Student: The target is gluconokinase: MSQDSAPLVVVMGVSGSGKTTVGRSLAQSLGVPYAEGDDFHPEANVAKMRAGHPLDDEDRRPWLEEIARWLTGHADSGGVVTCSALKRRYRDRLASAAPRVFFLHLDGSPELIAARLTARRGHFMPPDLLRTQYADLEPLGEDETGAAVPIDGTPEETATLAHTAVTSP

The starting minibinder is: MSEREREREERRERRREILIEIFEKYARIFFGKREGVYEEVVEEFLEFIEEMDDKSDLFDFLDDMLEFLEQ

This is the structural model for those sequences.
Amino acid sequence: MSQDSAPLVVVMGVSGSGKTTVGRSLAQSLGVPYAEGDDFHPEANVAKMRAGHPLDDEDRRPWLEEIARWLTGHADSGGVVTCSALKRRYRDRLASAAPRVFFLHLDGSPELIAARLTARRGHFMPPDLLRTQYADLEPLGEDETGAAVPIDGTPEETATLAHTAVTSP
Amino acid sequence: MSEREREREERRERRREILIEIFEKYARIFFGKREGVYEEVVEEFLEFIEEMDDKSDLFDFLDDMLEFLEQ
Repeated sequence: MSQDSAPLVVVMGVSGSGKTTVGRSLAQSLGVPYAEGDDFHPEANVAKMRAGHPLDDEDRRPWLEEIARWLTGHADSGGVVTCSALKRRYRDRLASAAPRVFFLHLDGSPELIAARLTARRGHFMPPDLLRTQYADLEPLGEDETGAAVPIDGTPEETATLAHTAVTSP
Repeated sequence: MSEREREREERRERRREILIEIFEKYARIFFGKREGVYEEVVEEFLEFIEEMDDKSDLFDFLDDMLEFLEQ
């Protein structure tokens, strides 16, 4: 027994994997607080992107620190926060702040994600947009607390798999 | 909805609007580097971005696009 602590979860994955939809549903079913990880980006990151420049690891550090602070503050209550968390070094920082955190990887192939992003009639999604994220993605290691869940089904089915993975590790 | 929750939601929506403006600015450059892309395709892509339900995708999509433009 985790000493009455409710689950503490980072919902991770590439763009289009359903992090917000599944994360909100999961937080509701677990009865814990929910946060959008992207809300924690500092204004400096928005300004850098406005100037036409991508974010690097140093730009992401203050973002990850705010998410880490949120996790520490919810260590007892539990919680669900979304964060792409594609690189192992990002996940290591979050885990150092809250060692019991569970990384829930919403795992989909590039083909599945691309198809979902273009599912509306007439919409176009350049295949290159996901290439960098998949290149950055370091799957969960055996030594990490977490699980990958498939996203082939509906958002409701995925949220159910997520709940099971989190509560029956 | 509490006043604090309303203020947080308003800040989130404003940030989303700013990210969409950034997307619009750089999407035209991104697509312009591609042979055969027309204004209608750009407009359909921007409409897709504006209609996205999963708000956690905007930062990483924009970052990917900017990474491509730097190459």

Tutor: All structures and effects here are computed predictions, and none is confirmed by experiment.

Student: What does E35Y/D63N/D64I do to the binder in the first round?

Tutor: Predicted affinity increases, and this becomes the baseline. In binder helix 1, E35 has no steady partner, whereas Y35 lies against target F124, P126 and P127 and hydrogen-bonds to D128. In helix 3, N63 gives up a salt bridge to target R60, keeps its bond to the L55 backbone and packs against P54 and L55. Binder I64 trades a hydrogen bond to target Q133 for added contact with T132. Replacing acids near nonpolar surfaces plausibly helps, but the mutations share the credit.

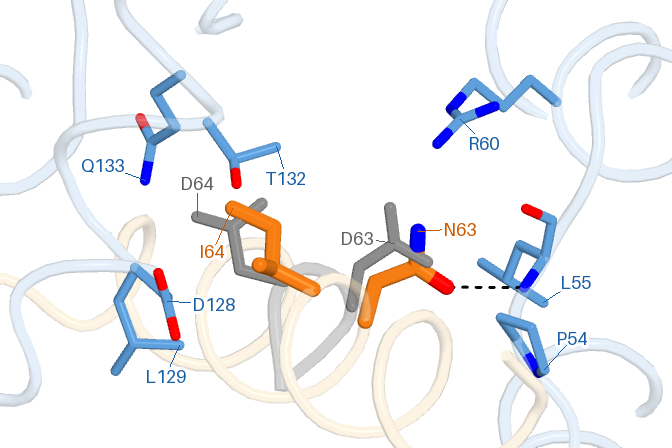
D64I and D63N near target P54, L55, R60, L129, T132 and Q133, with old side chains gray, new ones orange and target residues blue. In every panel, a dashed line is a polar contact in that particular model; some don't hold up in repeat predictions, and the text doesn't count them.

Student: What about E67P?

Tutor: It is expected to hurt, so the baseline stays. Both residues touch target P54, but proline lacks a backbone NH and may distort binder helix 3.

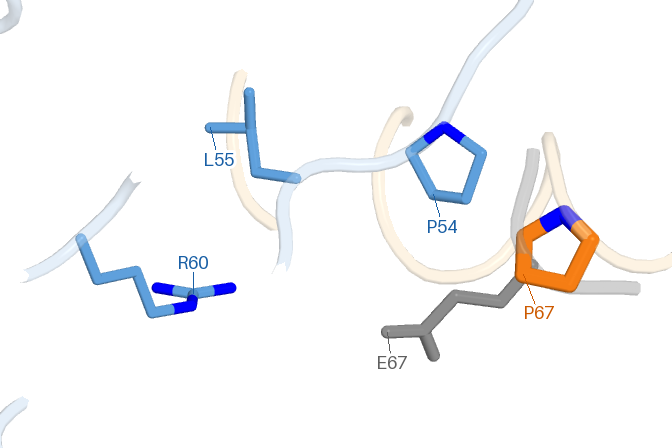
E67P beside target P54, L55 and R60.

Student: How does E44Q fare?

Tutor: Predicted affinity is about the same, and E44 stays. This helix 2 glutamate only grazes target G122 and H123. Glutamine rests against G122, but that contact seems to add little.

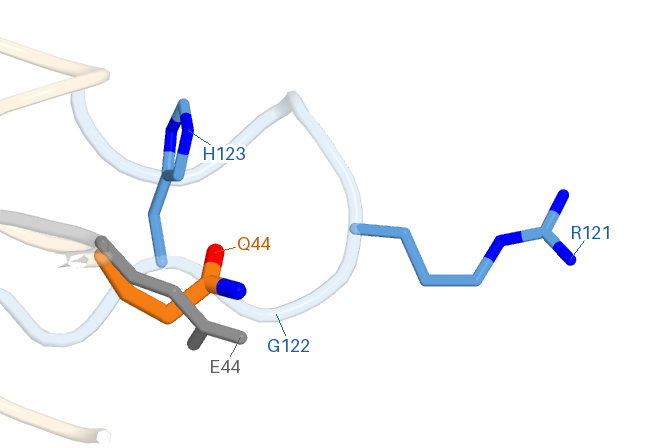
E44Q near target R121, G122 and H123.

Student: And F31L/Y35A/D57E?

Tutor: The combination is predicted to diminish binding and is dropped. Binder F31 covers target F124 and P126, while leucine hardly reaches F124, and A35 loses the tyrosine's packing and hydrogen bonds. Binder E57 preserves the aspartate's links to target S15, G16 and K19. Lost aromatic packing is the likely cause, though no mutation is isolated.

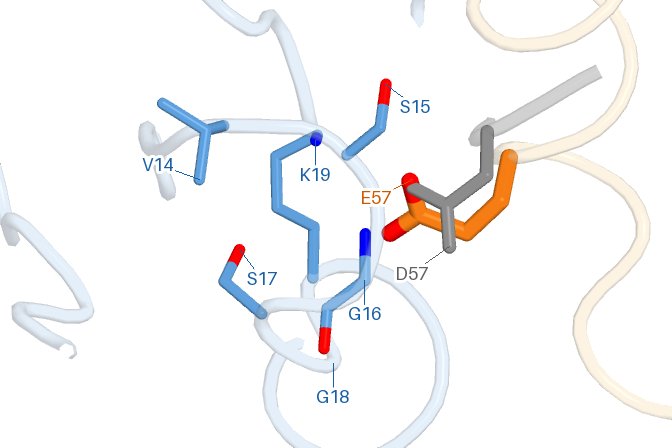
D57E beside the target stretch from V14 to K19.

Student: What happens with D54E?

Tutor: Predicted affinity decreases sharply, so D54 stays. From the loop before binder helix 3, the aspartate hydrogen-bonds to the backbone of target K19 and T20 and to the T20 side chain. The variant cannot be placed reliably on the target. Since the charge is unchanged, these bonds may depend on a short side chain.

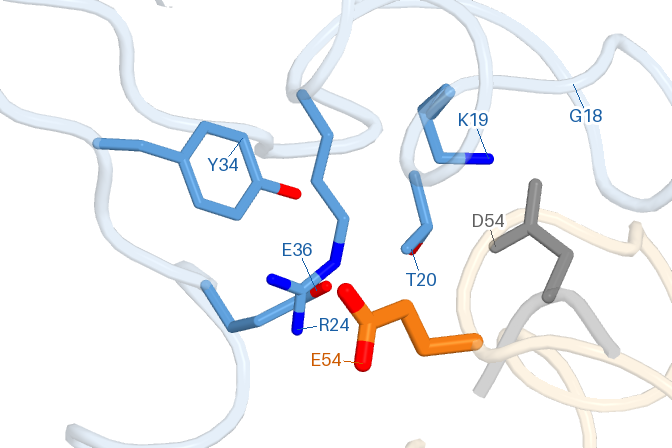
D54E laid onto the baseline pose, near target G18, K19, T20 and R24.

Student: What does F30Y do?

Tutor: The predicted effect is neutral, and the baseline stands. Either ring on helix 1 contacts target P126. The new hydroxyl bonds to target D128, but binder Y35 loses its bond to that residue's backbone, perhaps cancelling the gain.

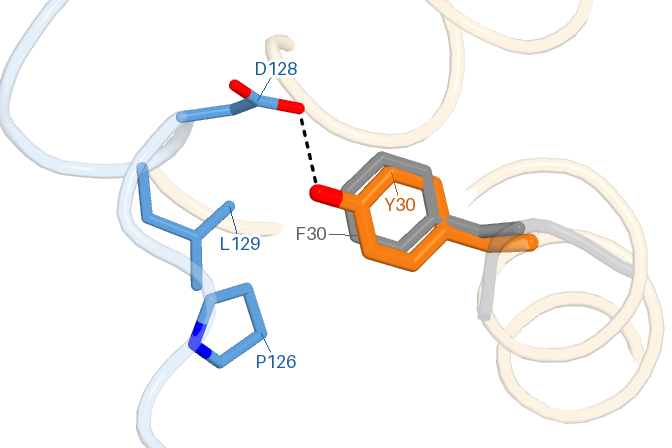
F30Y near target P126, D128 and L129.

Student: And next door, F31W?

Tutor: That is expected to reduce affinity, so F31 remains. Tryptophan still meets target F124 and P126, but binder Y35 loses contact with F124, and binder F45 with target L129. The larger ring may crowd its aromatic neighbours.

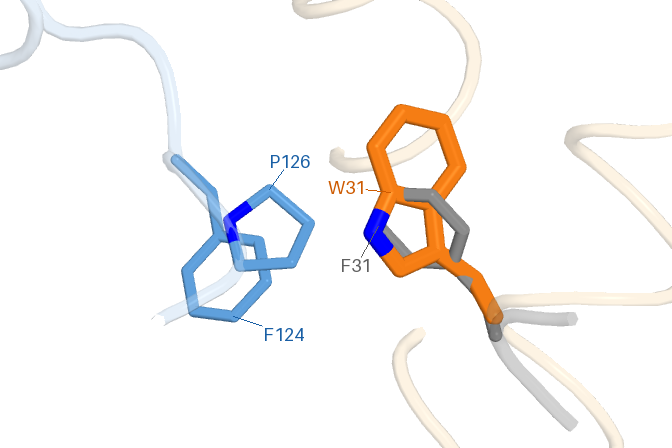
F31W with target F124 and P126.

Student: How does F59H/L66I/F68K turn out?

Tutor: The predicted effect is strongly negative, and the set is discarded. In baseline helix 3, F59 sits against target D38, H41, V46 and M49, L66 against target M49, G52, H53 and P54, and F68 against target D128. The variant has no dependable pose, so I cannot say which contacts fail or which mutation is responsible.

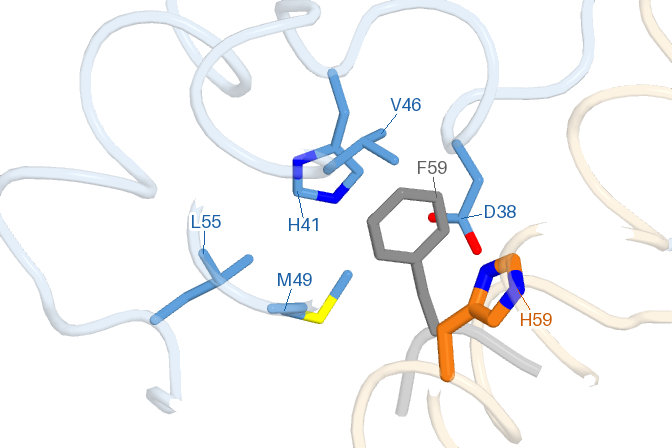
F59H laid onto the baseline pose, among target D38, H41, V46, M49 and L55.

Student: What about L66Y alone?

Tutor: It is expected to hurt badly and is not kept. Tyrosine touches the same target residues as leucine and adds a hydrogen bond to the M49 backbone, while binder Y26 loses its bond to target G52. These contacts hardly explain so large a drop, though the ring may fit this surface poorly.

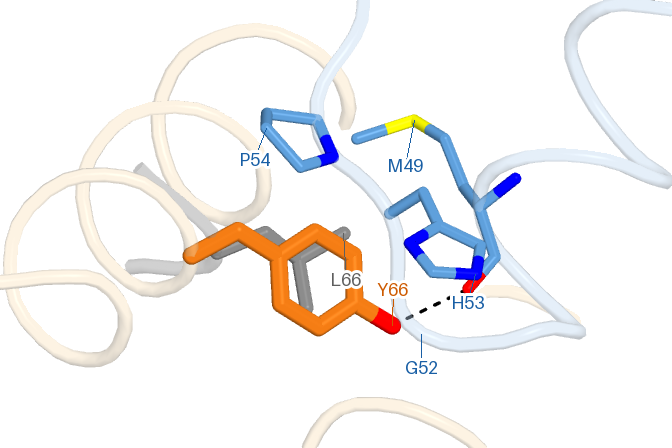
L66Y against target M49, G52, H53 and P54.

Student: What comes of F45Q?

Tutor: Predicted affinity decreases, so F45 stays. From helix 2, its ring lies on target M125, P126 and L129. Glutamine instead touches target H123 and bonds to the F124 backbone, apparently a poor exchange for covering a hydrophobic patch.

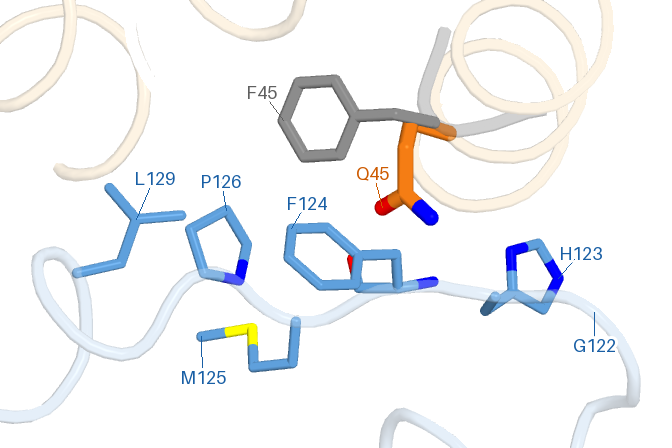
F45Q near target H123, F124, M125, P126 and L129.

Student: And the round with I22D/E44Y/D54N?

Tutor: It is predicted to diminish binding greatly, and the baseline holds. No trustworthy pose emerges. I22D puts a charge where helix 1 packs against target M49 and R50, E44Y adds bulk near target G122 and H123, and D54N removes the charge facing the backbone of target K19 and T20. Any of them could contribute.

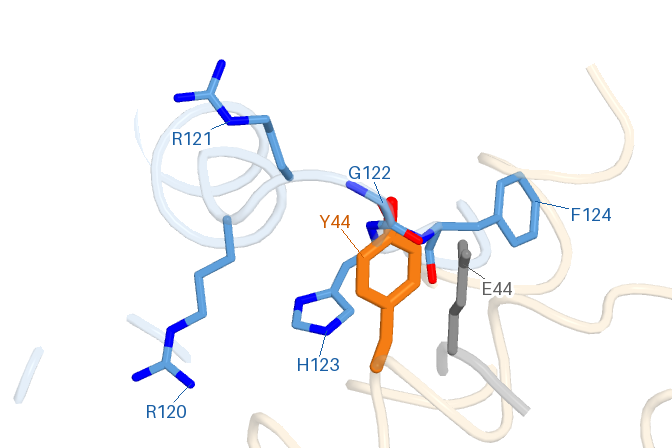
E44Y laid onto the baseline pose, beside target R120 through F124.

Student: What does L66G do?

Tutor: Predicted affinity decreases steeply, so leucine stays. Glycine gives up the packing on target M49, G52 and H53 and only brushes P54. Its flexibility may also weaken binder helix 3.

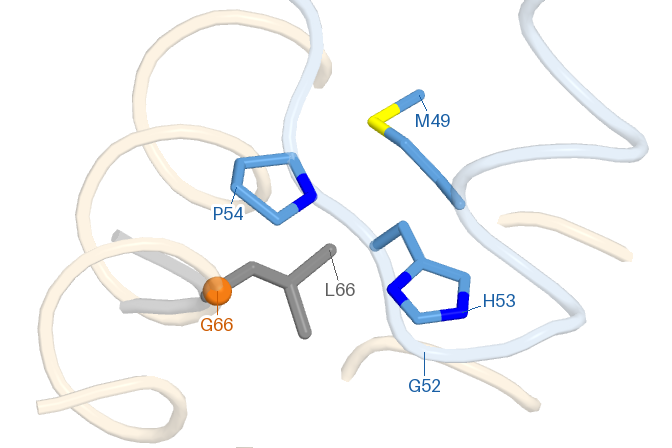
L66G with target M49, G52, H53 and P54.

Student: And L66K?

Tutor: This is also expected to reduce affinity greatly and is dropped. Lysine reaches the same target residues as leucine, so a list of contacts does not explain the loss. Together with tyrosine and glycine, it suggests that the site prefers a nonpolar side chain of leucine's size and shape.

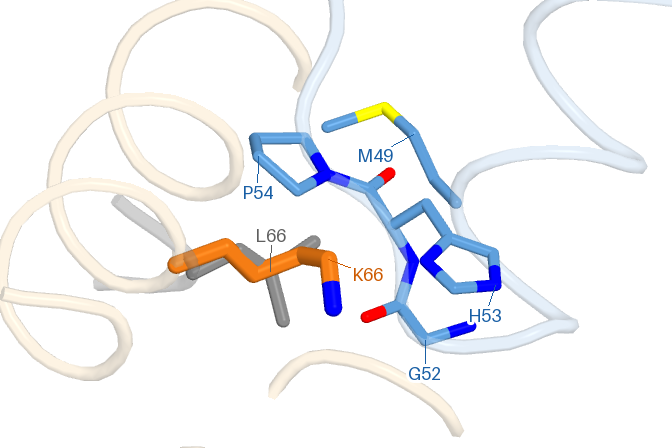
L66K beside target M49, G52, H53 and P54.

Student: How about E67F?

Tutor: Predicted binding is essentially unchanged, and E67 remains. Phenylalanine touches target P54, as glutamate and proline do. That tolerance supports the idea that proline's cost comes from its effect on the backbone.

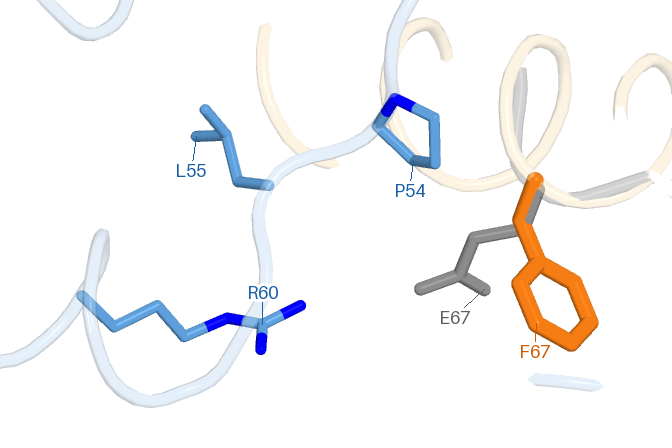
E67F near target P54, L55 and R60.

Student: What is the effect of F48N?

Tutor: It is expected neither to help nor to hurt, so F48 stays. The helix 2 ring contacts target L117, H123 and M125. Asparagine still touches H123 and hydrogen-bonds to the backbone of target L117 and F124, which may offset the lost packing.

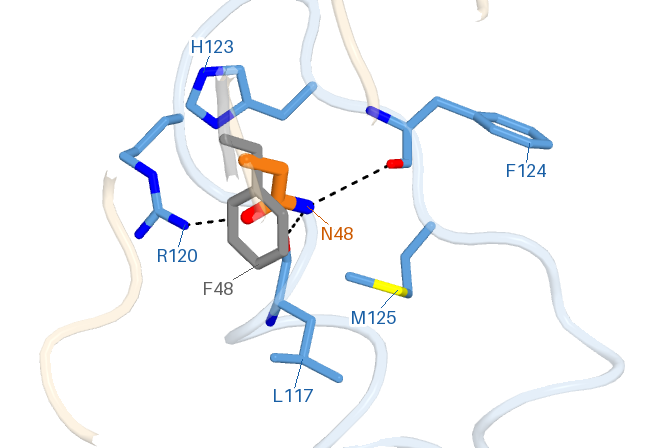
F48N among target L117, H123, F124 and M125.

Student: And F48I?

Tutor: Predicted affinity again holds level, leaving the baseline as it is. Isoleucine keeps the contacts with target L117, H123 and M125, so an aromatic ring appears unnecessary here.

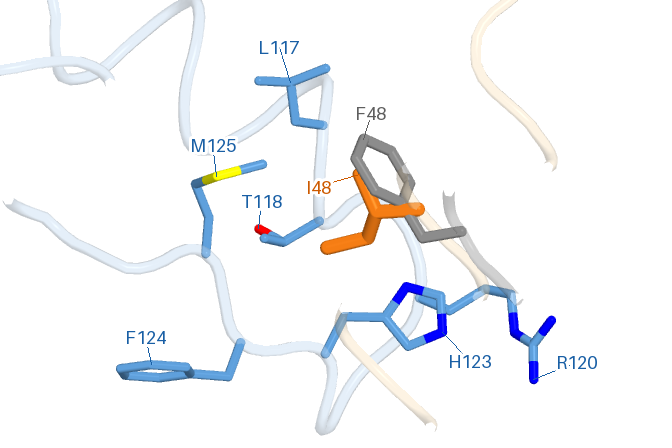
F48I near target L117, T118, H123 and M125.

Student: What does F59R do?

Tutor: It is predicted to boost binding and joins the baseline. Arginine retains the ring's packing against target D38, H41 and M49, loses V46, and forms a salt bridge with D38. Its long carbon stem probably stands in for the ring while its tip pairs with the acid. Elsewhere, binder I18 picks up target V46, and binder E47 pairs with target R121.

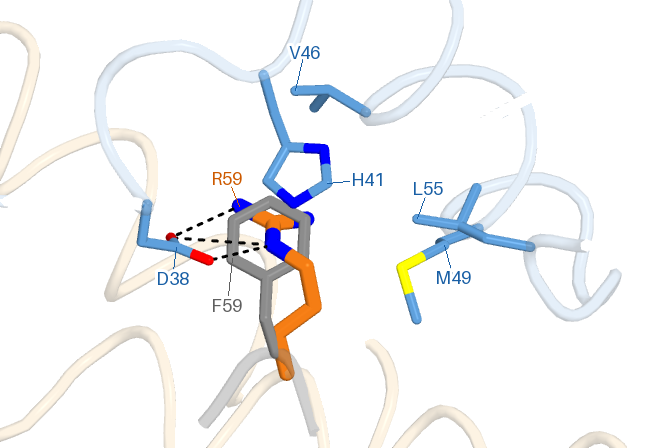
F59R among target D38, H41, V46, M49 and L55.

Student: Which design is best overall?

Tutor: The one carrying E35Y/F59R/D63N/D64I, whose predicted affinity is far above that of the start: MSEREREREERRERRREILIEIFEKYARIFFGKRYGVYEEVVEEFLEFIEEMDDKSDLRDFLNIMLEFLEQ

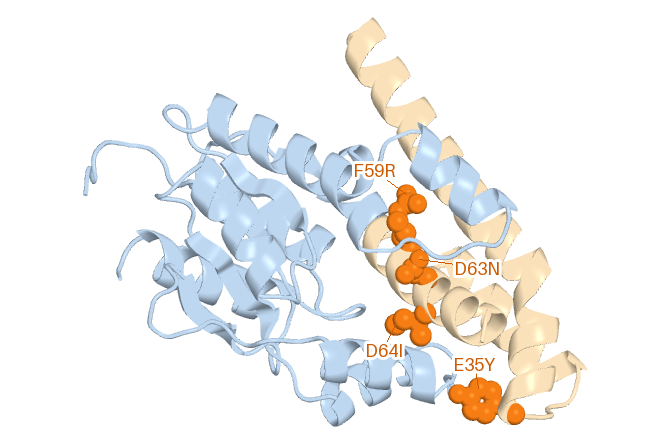
The final complex, with the target pale blue, the binder pale orange and side chains that differ from the start as orange spheres.

Student: So what does this target want from a binder?

Tutor: The predictions favor aromatic cover for the target stretch from F124 to L129, supplied by binder F31, Y35 and F45. They favor leucine at binder position 66, against target G52, H53 and P54, a short aspartate at binder 54, beside target T20, and arginine at binder 59, paired with target D38. Uncharged N63 and I64 on the binder are supported only as a set with Y35.

Binder positions 44, 48 and 67 tolerate some variety, without predicted gain. The changes to avoid are lengthening D54, making L66 aromatic, charged or tiny, enlarging F31, making F45 polar, and putting proline at 67.